Interviewer: We have two sequences to discuss. The target is polymer-forming cytoskeletal protein from candidate division MSBL1, possibly one domain of it: MGSEENKTVEYSGDVSGDYSGDFEVTVDFEKGRVEGTFRGGGFGIDVTGSVSDKGIKAEGSVMGQTVKISGKVSEDRSSIEGKWEVPRFGSGEWKGTKSQ
The starting design is an antibody Fv, with heavy chain HC and light chain LC: VH: EVQLVESGAEVKKPGASVKVSCKASGYNFKGFLMHWVRQAPGQRLEWMGWILPRPGVTKYSQKFQDRVTITRDTSASTAYMELSSLRSEDTAIYYCARLPQPKRRRGSKRYSNYLDYWGQGTLVTVSS VL: QSALTQPASVSGSPGQSITISCTGTSSDVGIIDGVSWFQQHPGKAPKLMLYDVSTRPSGVSSRFSGSKSGNTASLTISGLQAEDEADYYCSSKGEENVMVFGGGTKLTVL

This is the structural model for those sequences.
């Protein structure tokens, strides 16, 4: 029997809203961990957090402000989407698919 | 087309202040860092600071932070650099320049960093 | 803390290739990975020639190329022409979008 599939999945896509940019995240479904980078407004922000059946939550910082990332993974794990917000800077959405 | 158009040349006396404007067009002014860079005659390019027009946050070079103020008017798509307590060594051409959205470089933790569009430059002459 | 070092001048004859170096300090690991190159003619604003070491923006001649080795980035101009006579600056980003510039290299075409 082969090894387990889709334990760790990489996603990439677009950031939109008050700023435009892109993102990359790695989701470890077995350990329930998320890490990645969100880019926009001249910044690249490393984020870390968790994934569960209630979705994704991750955080990072920029210029002393907390970056909050929330979202969900599709049922088949083919896509990912959510919202981002940073006090004073703004908010928006992010959306992507498995990296290849 | 992206354009950055700066205000005209200025002649100032020591101790005065100067405020240079940079009017942007052809892109979403609010979402891109605007840098200010100067160049004294025969000298290297010298970074002074940046502003992100939304929400108006700034970062200044340690050399200039006591004398420089960078602001903007988002309704006019214009950035401003004001340098106070002018000295003769402040005689220089002052440029505004745009930083585009960052892109992750392959195999690196650093992001792309380049000033892709520059204003034409504003000569500020400080003489007694 | 971050610095980029360039030779003060280089020269070449029309049709030849020349190379301008840009060396980062060991105290800022990876600064050279994001090097941009600017050409500046007298009285003109700098013009972006390369970014991310080797990427040419649209409209820049393929005679301009870039590379890196170790902590040194290089700008190479092949088929040297009289209009290439200018000052050349390398630049990179430090932390918090602080810009770092090299001291500049005057290229003379003989």
């Amino acid at each position: 029997m082969g090894s387990e599939e889709n334990k760790t999945v990489e996603y990439s896509g677009d950031v939109s809203g008050d700023y435009s940019g892109d993102f990359e995240v790695t989701v470890d479904f077995e350990k329930g961990r998320v890490e990645g980078t969100f880019r926009g407004g001249g910044f690249g922000i490393d984020v870390t957090g968790s994934v569960s059946d209630k979705g994704i939550k991750a955080e990072g910082s920029v210029m002393g402000q907390t970056v909050k990332i929330s979202g969900k993974v599709s049922e088949d794990r083919s896509s990912i989407e959510g919202k981002w917000e940073v006090p004073r800077f703004g908010s928006g959405e992010w959306k992507g698919t498995k990296s290849q | 087309e992206v354009q950055l158009v700066e205000s005209g040349a200025e002649v100032k006396k020591p101790g005065a202040s100067v405020k240079v404007s940079c009017k942007a067009s052809g892109y979403n002014f609010k979402g891109f860092l605007m840098h200010w860079v100067r160049q004294a005659p025969g000298q290297r390019l010298e970074w002074m600071g940046w502003i992100l027009p939304r929400p108006g946050v700034t970062k200044y070079s340690q050399k200039f932070q006591d004398r420089v103020t960078i602001t903007r008017d988002t309704s006019a798509s214009t950035a401003y650099m004001e340098l106070s307590s002018l000295r003769s060594e402040d005689t220089a051409i002052y440029y505004c320049a745009r930083l585009p959205q960052p892109k992750r470089r392959r195999g690196s933790k650093r992001y792309s960093n380049y000033l892709d569009y520059w204003g034409q430059g504003t000569l500020v002459t400080v003489s007694s | 803390q971050s610095a980029l070092t360039q030779p003060a001048s280089v020269s070449g004859s029309p049709g030849q290739s020349i190379t301008i170096s840009c060396t980062g300090t060991s105290s800022d690991v990876g600064i050279i990975d994001g090097v941009s190159w600017f050409q500046q003619h007298p009285g003109k604003a700098p013009k972006l020639m390369l970014y991310d070491v080797s990427t040419r923006p649209s409209g820049v001649s393929s005679r301009f190329s870039g590379s890196k080795s170790g902590n040194t980035a290089s700008l190479t101009i092949s088929g040297l022409q009289a209009e290439d006579e200018a000052d050349y600056y390398c630049s990179s980003k430090g932390e918090e979008n602080v810009m770092v510039f090299g001291g500049g290299t005057k290229l003379t075409v003989l």
Where does the binder sit?

Designer: On a patch built from strands and loops of the target. HC CDR2 lies against target Asp18, Tyr19, Arg88 and Phe89, with Trp50 reaching Phe43 and Met63. HC CDR3 runs along the glycine-rich stretch from Gly40 to Gly44, and LC adds a little at Gly42. Numbers count straight along each chain, not by an antibody scheme. Structures and binding effects alike are computed, by modelling each interface and scoring it; nothing here is measured. The starting design is the first reference.

Interviewer: The first variant carries three HC mutations: Gly31→Ser and Leu33→Thr in CDR1, and Pro55→Ser in CDR2. How does it fare?

Designer: The predicted effect is strongly negative, so the reference stays. In the reference, Leu33 packs against target Gly42 and Pro55 against Arg88 and Phe89, while Gly31 only grazes Tyr19 and Gly41. The variant has no reliable modelled pose, so its new contacts can't be read. One possible reason is that small, polar serine covers Phe89 less well than proline does, but the three changes can't be separated.

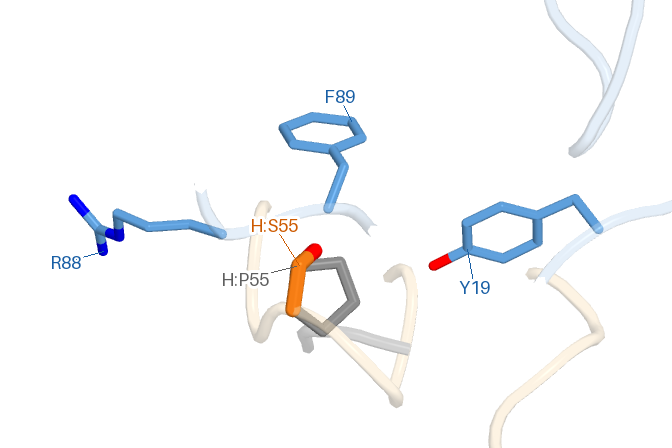
HC Pro55→Ser near target Tyr19, Arg88 and Phe89, with the old side chain in gray, the new one in orange and the target in blue. Only one of the repeated predictions is pictured each time, with dashes for its possible hydrogen bonds; some don't hold up in repeat predictions, and the text doesn't count them.

Interviewer: Next, HC Gly31→Tyr in CDR1 with HC Leu99→Ser in CDR3. What does the prediction say?

Designer: It is a far poorer predicted binder, and the reference is unchanged. Gly31 lies close to target Tyr19 and Gly41, and Leu99 lightly touches Gly42. Again the model settles on no dependable pose. Tyrosine's bulk may simply not fit where a glycine sat, though Leu99→Ser could share the blame.

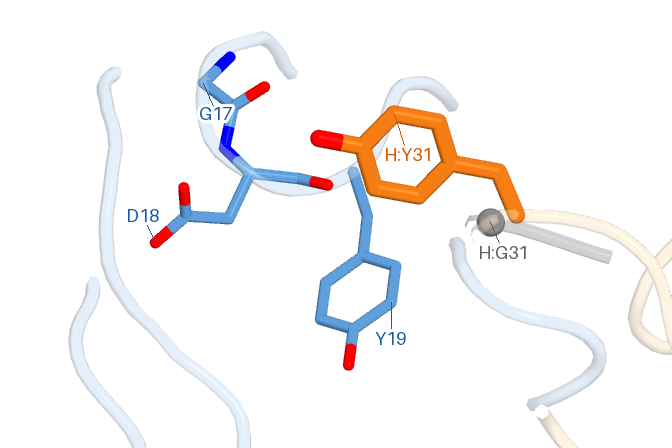
HC Gly31→Tyr laid onto the earlier design's pose, near target Gly17, Asp18 and Tyr19.

Interviewer: Now HC Trp50→Tyr and Arg54→Tyr, both in CDR2, plus HC Tyr111→Asn in CDR3.

Designer: The predicted effect is negative, and the reference stands. Arg54 in the reference forms a salt bridge with target Asp18, and its side chain also hydrogen-bonds to the backbone of Phe89. Tyr54 still packs on Asp18 and keeps the backbone hydrogen bond to Tyr19, but loses the other two. Tyr50 keeps Phe43 and gives up Met63; Asn111 no longer holds Arg39 or Gly44. A likely factor is that tyrosine has no positive charge to offer Asp18, although three mutations share the result.

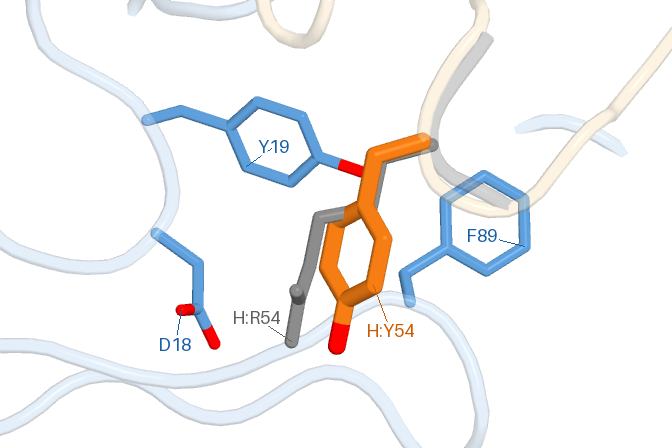
HC Arg54→Tyr near target Asp18, Tyr19 and Phe89.

Interviewer: Two CDR3 mutations in HC come next: Gln101→Tyr and Tyr111→Ser.

Designer: Predicted binding is about the same, so the reference is kept. Gln101 starts out packed on target Ser20, with its side chain hydrogen-bonded to the backbone of Gly41. Tyr101 trades that for packing on Gly21 and Gly40. Ser111 drops Tyr111's contacts with Arg39 and Gly44. Perhaps the aromatic ring's new packing offsets what is lost.

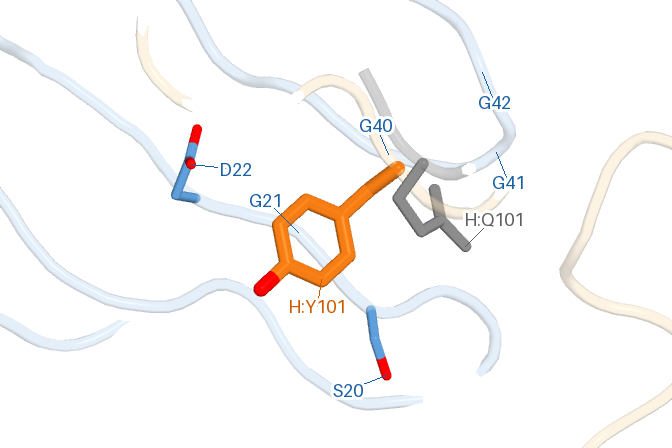
HC Gln101→Tyr near target Ser20, Gly21, Asp22, Gly40, Gly41 and Gly42.

Interviewer: What about HC Leu33→Ile in CDR1 together with LC Glu96→Met in CDR3?

Designer: This variant is a better predicted binder and becomes the new reference, so both mutations carry forward. Glu96 hardly reaches target Met63, whereas Met96 packs against it. Ile33 touches Gly41, Gly42 and Phe43 only lightly, where Leu33 had packed on Gly42. The gain may come from swapping a charged side chain for a nonpolar one beside nonpolar Met63, but the pair was not split.

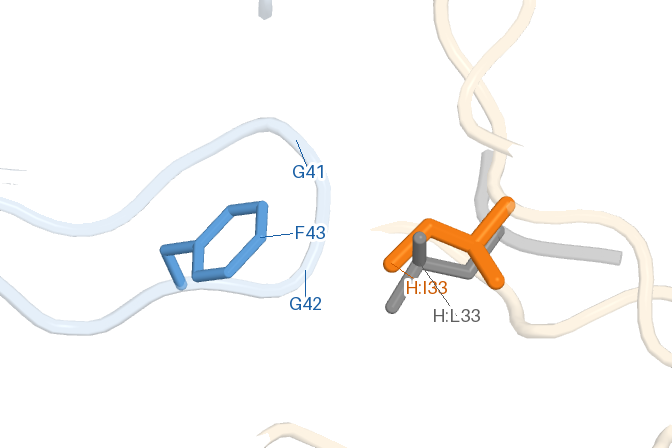
HC Leu33→Ile near target Gly41, Gly42 and Phe43.

Interviewer: On that reference, take HC Pro55→Ala in CDR2, HC Tyr111→Phe in CDR3 and LC Val29→Asp in CDR1.

Designer: A poorer predicted binder, so the reference holds. Ala55 keeps target Phe89 but loses Arg88. Phe111 shifts to Gly42, leaving Arg39 and Gly44 and the side-chain hydrogen bond to Gly44's backbone. LC residue 29 touches nothing before or after. Nearby, Arg54 loses its hydrogen bonds to Tyr19 and Phe89. Alanine's smaller surface may explain the lost Arg88 contact, but no single mutation can be held responsible.

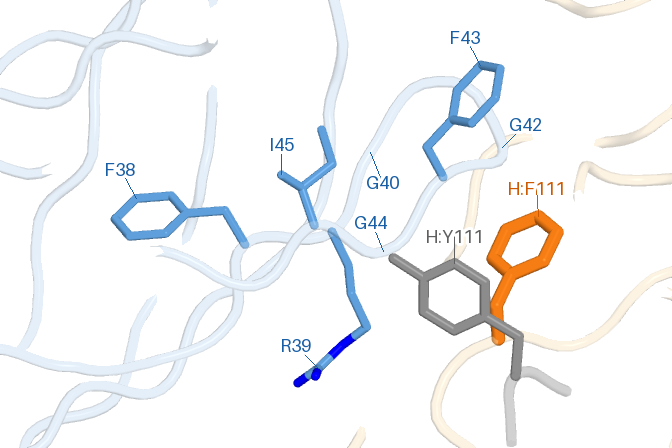
HC Tyr111→Phe near target Phe38, Arg39, Gly40, Gly42, Phe43, Gly44 and Ile45.

Interviewer: Then HC Arg104→His and Tyr111→Gly, both in CDR3.

Designer: The predicted effect is neutral, and the reference does not move. That is instructive, because in this reference Arg104 makes a salt bridge with target Asp14, packs on Gly13 and Asp22, and hydrogen-bonds to both. His104 has no steady contact at all, and neither does Gly111. Gln101 also swaps its hydrogen bond to Gly41 for packing on Gly21. The inference is that these CDR3 contacts, in this background, contribute little to the prediction.

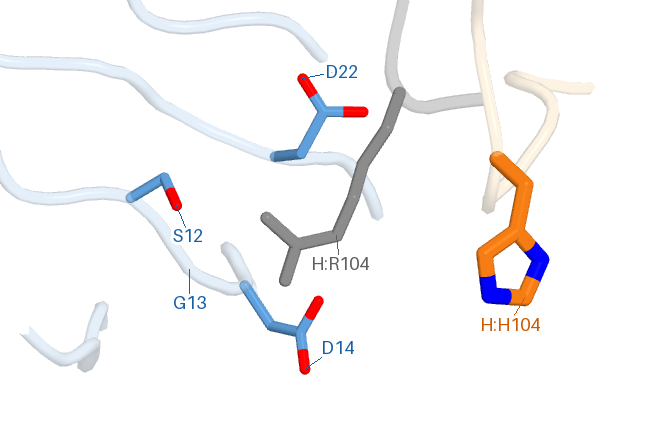
HC Arg104→His near target Ser12, Gly13, Asp14 and Asp22.

Interviewer: Back to CDR2, with HC Pro55→Ala and Val57→Ala.

Designer: Negative, by prediction; the reference remains. Ala57 still packs on target Met63 and Phe89, as Val57 did. Ala55 keeps Phe89, and its backbone now hydrogen-bonds to Arg88 in place of proline's packing there. Arg54 loses its hydrogen bonds to Tyr19 and Phe89, while Gln101 exchanges Gly41 for Ser20 and LC Asn97 gains packing on Gly42. Two smaller side chains probably bury less surface.

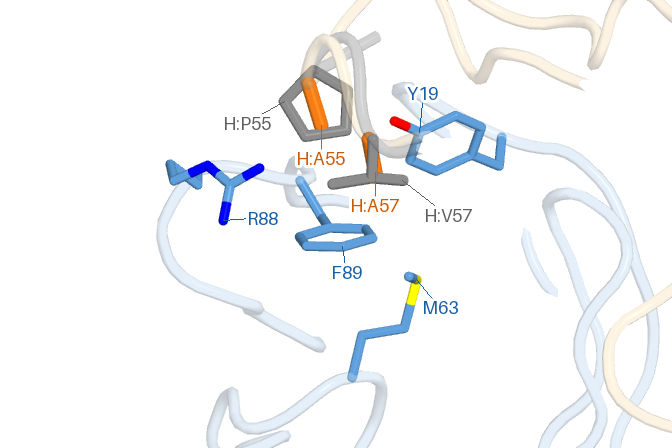
HC Pro55→Ala and Val57→Ala near target Tyr19, Met63, Arg88 and Phe89.

Interviewer: Next, HC Leu52→His in CDR2 and Arg104→Leu in CDR3.

Designer: The predicted effect is strongly negative, and the reference is retained. His52 still packs on target Tyr19 and Phe89 and even adds a side-chain hydrogen bond to the backbone of Gly41. Leu104 loses the salt bridge with Asp14 and packs on Asp22, Glu24 and Arg39 instead. Losing the charge can't be the whole story, since His104 lost that salt bridge without a predicted penalty. Greasy leucine among charged residues may be the poorer match, but His52 could matter as much.

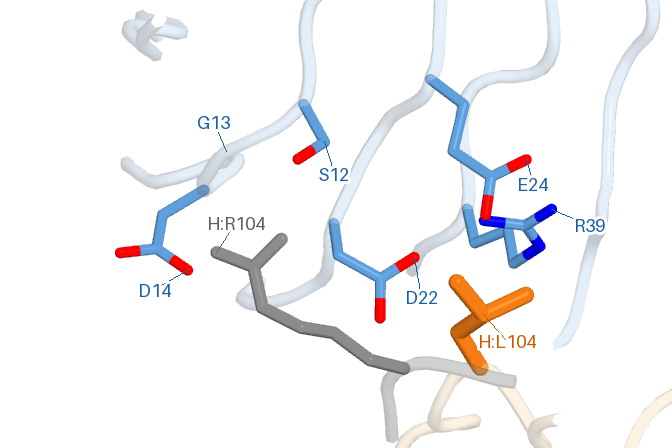
HC Arg104→Leu near target Ser12, Gly13, Asp14, Asp22, Glu24 and Arg39.

Interviewer: How about HC Lys30→Ile in CDR1, HC Pro102→Ser in CDR3 and LC Lys93→Tyr in CDR3?

Designer: Much poorer as a predicted binder, so the reference stays put. Pro102 packs on target Arg39 and Gly40; Ser102 only brushes Ser20, Gly21 and Asp22. Ile30 touches Tyr19 as faintly as Lys30 did, and Tyr93 loses a slight contact with Gly42. Some new hydrogen bonds appear, from the backbones of HC Gly107 and Ser108 to Glu24 and Arg39, yet they don't rescue the prediction. Serine's smaller nonpolar surface is a plausible contributor, not a proven one.

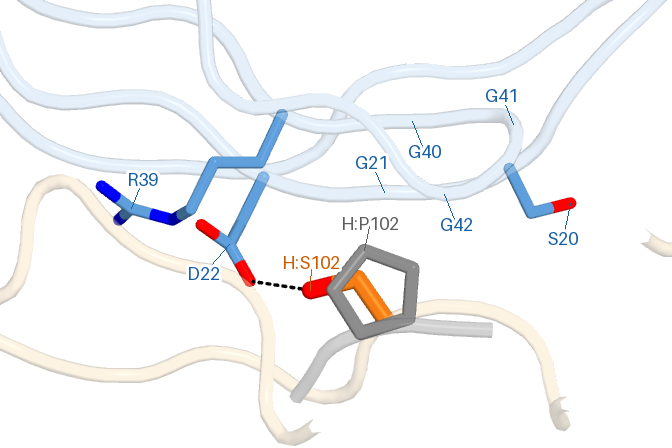
HC Pro102→Ser near target Ser20, Gly21, Asp22, Arg39, Gly40, Gly41 and Gly42.

Interviewer: Now HC Pro100→Met in CDR3, with LC Gly30→Asp in CDR1 and LC Gly94→Ala in CDR3.

Designer: The predicted effect is positive. All three mutations carry forward, and this variant is the new reference. Oddly, none of the three positions touches the target, before or after. What changes is HC Gln101, whose side chain gains hydrogen bonds to the backbones of target Gly40 and Phe43, along with packing on Gly42. The mutations may act indirectly, through the shape of the loops, but the contacts don't show how or which one matters.

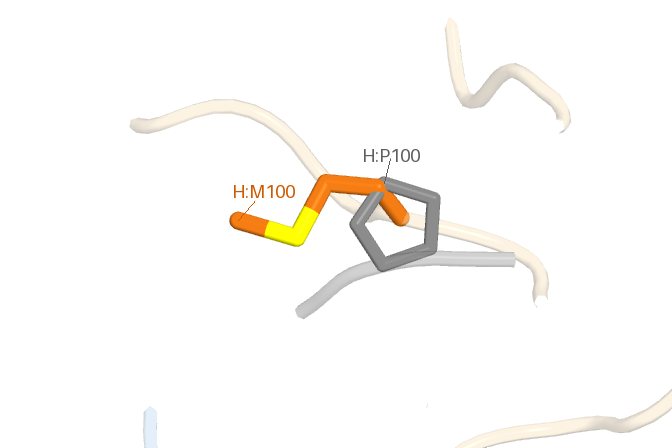
HC Pro100→Met, with no target residue close enough to be drawn.

Interviewer: From there, HC Ile33→Val in CDR1 and LC Asn97→Ser in CDR3.

Designer: It comes out as a poorer predicted binder, and the reference is kept. The contacts don't explain why. Val33 still packs on target Phe43. Ser97 keeps the side-chain hydrogen bond to Gly42's backbone and adds packing on Phe43, and HC Tyr111 picks up contacts with Phe43 and Gly44. Valine is slightly smaller than isoleucine, which might leave the fit looser, but that is a guess.

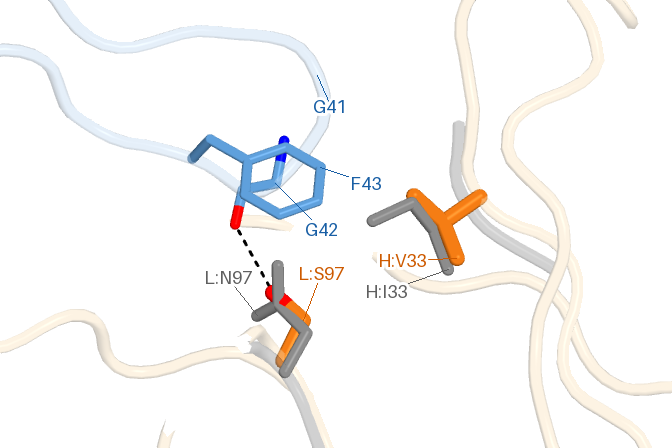
HC Ile33→Val and LC Asn97→Ser near target Gly41, Gly42 and Phe43.

Interviewer: Then HC Arg54→Glu in CDR2 with HC Asn113→Leu in CDR3.

Designer: Strongly negative, according to the prediction, with no change of reference. Glu54 keeps only the backbone hydrogen bond to target Tyr19; the salt bridge with Asp18, the hydrogen bond to Phe89 and the packing all go. Leu113 packs on Gly42 but can't replace Asn113's side-chain hydrogen bond there. Gln101 also loses hydrogen bonds to Gly40 and Gly42, while Arg104 gains a salt bridge with Asp22. Placing a negative charge beside Asp18 is the likeliest problem.

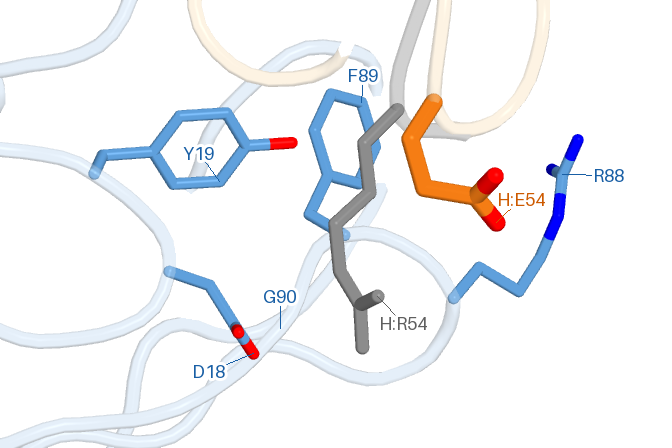
HC Arg54→Glu near target Asp18, Tyr19, Arg88, Phe89 and Gly90.

Interviewer: Another variant at that site: HC Arg54→Asp and Pro55→Phe in CDR2, plus LC Asn97→Ser in CDR3.

Designer: A far poorer predicted binder; the reference survives. No trustworthy pose emerges, so the new contacts are unknown. At stake are Arg54's salt bridge with target Asp18, Pro55's packing on Arg88 and Phe89, and Asn97's hydrogen bond to Gly42. Aspartate would again set like charge against Asp18, though the other two mutations may contribute.

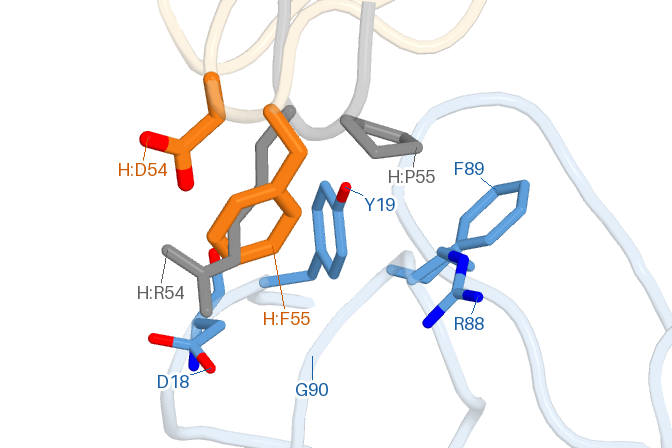
HC Arg54→Asp and Pro55→Phe near target Asp18, Tyr19, Arg88, Phe89 and Gly90.

Interviewer: HC Pro55→Ala and Val57→Ala appear again, this time on the current reference. What is the outcome here?

Designer: About the same predicted binding, so the reference is not replaced. Here Ala55 keeps both target Arg88 and Phe89, and Ala57 keeps Met63 and Phe89. Arg54 still loses its hydrogen bonds to Tyr19 and Phe89, as it did the first time. The retained Arg88 packing may soften the effect, and the lesson is that one pair of mutations can be predicted differently in different backgrounds.

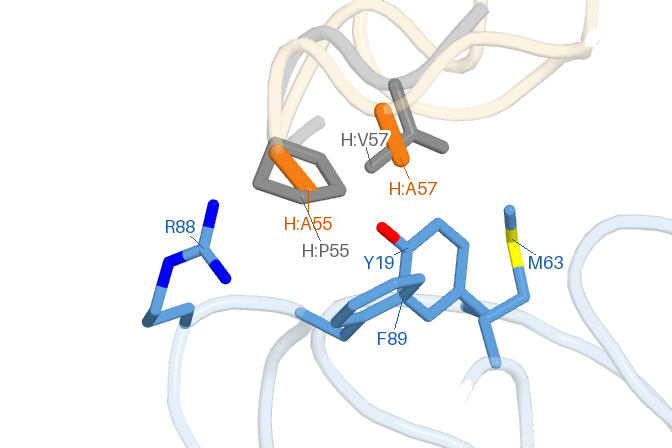
HC Pro55→Ala and Val57→Ala on the later reference, near target Tyr19, Met63, Arg88 and Phe89.

Interviewer: Next, HC Leu52→Phe in CDR2, with HC Gln101→Tyr and Asn113→Asp in CDR3.

Designer: The predicted effect is strongly negative, and the reference holds. Phe52 actually touches more of the target, adding Gly41 and Phe43 to Tyr19 and Phe89. Tyr101, however, packs only on Gly41, giving up Gln101's side-chain hydrogen bonds to the backbones of Gly40, Gly42 and Phe43. Asp113 loses its hydrogen bond to Gly42. Gln101→Tyr looked neutral earlier, when glutamine had just one such bond to lose, so the larger loss may count here.

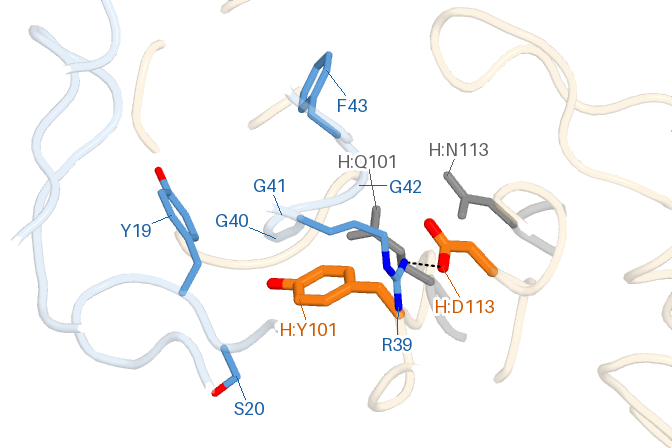
HC Gln101→Tyr and Asn113→Asp near target Tyr19, Ser20, Arg39, Gly40, Gly41, Gly42 and Phe43.

Interviewer: And HC Gly31→Leu in CDR1 with HC Pro55→Ser in CDR2?

Designer: This is a far poorer predicted binder, and the reference remains. Leu31 gains packing on target Tyr19, but Ser55 keeps only Phe89 and lets go of Arg88, and Arg54 loses its backbone hydrogen bond to Tyr19. Leucine's extra bulk may disturb the neighboring fit, at a cost its new contact doesn't repay.

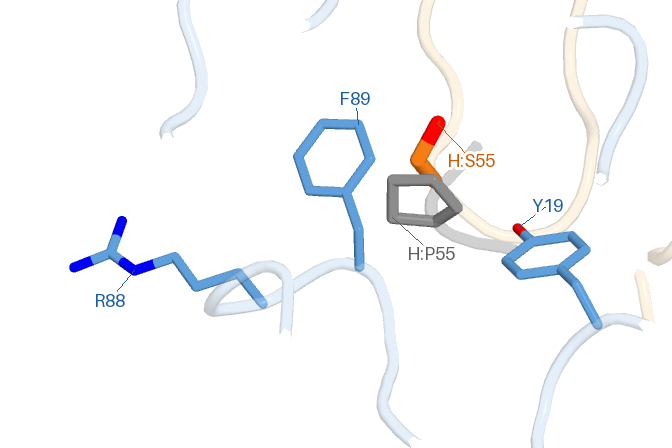
HC Pro55→Ser near target Tyr19, Arg88 and Phe89.

Interviewer: Which design is the overall best, then?

Designer: The current reference, with HC Leu33→Ile and Pro100→Met, and LC Gly30→Asp, Gly94→Ala and Glu96→Met. It is predicted to be a far better binder than the starting design, with a confidently modelled interface. Whether it binds in reality is unknown.
Its sequence: VH: EVQLVESGAEVKKPGASVKVSCKASGYNFKGFIMHWVRQAPGQRLEWMGWILPRPGVTKYSQKFQDRVTITRDTSASTAYMELSSLRSEDTAIYYCARLMQPKRRRGSKRYSNYLDYWGQGTLVTVSS VL: QSALTQPASVSGSPGQSITISCTGTSSDVDIIDGVSWFQQHPGKAPKLMLYDVSTRPSGVSSRFSGSKSGNTASLTISGLQAEDEADYYCSSKAEMNVMVFGGGTKLTVL

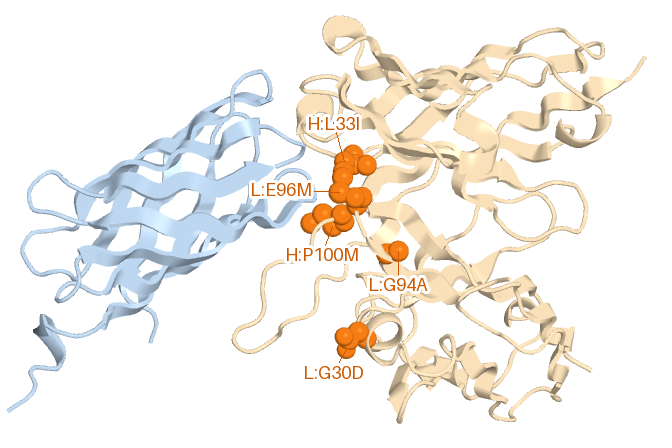
The whole final complex, with the target in pale blue, the binder in pale orange and the side chains that differ from the start as orange spheres.

Interviewer: What does this target want from a binder?

Designer: The predictions favor an HC CDR2 with a positive charge at 54, facing target Asp18: Tyr, Glu and Asp all came with losses, the acidic ones with large ones. They favor proline at 55 against Arg88 and Phe89; Ser and Phe went with large losses, while Ala ranged from negative to neutral. Val57 seems to tolerate trimming in the best background. Leu52 is best left alone, since His and Phe both sat in much poorer variants despite keeping its contacts.

In CDR1, they favor glycine at 31 and isoleucine at 33, a nonpolar neighbor for Phe43. In CDR3, Gln101 suits the exposed backbone from Gly40 to Phe43, and Asn113 suits Gly42. Arg104 is less clear: His was neutral alongside another mutation, Leu was not. Tyr111 looks replaceable, as Ser and Gly passed without predicted loss. On LC, methionine at 96 suits Met63.

What to avoid is acid near Asp18, bulk at Gly31, and small polar side chains where proline covers Phe89. Most mutations came in groups, so treat these as leanings to test one at a time.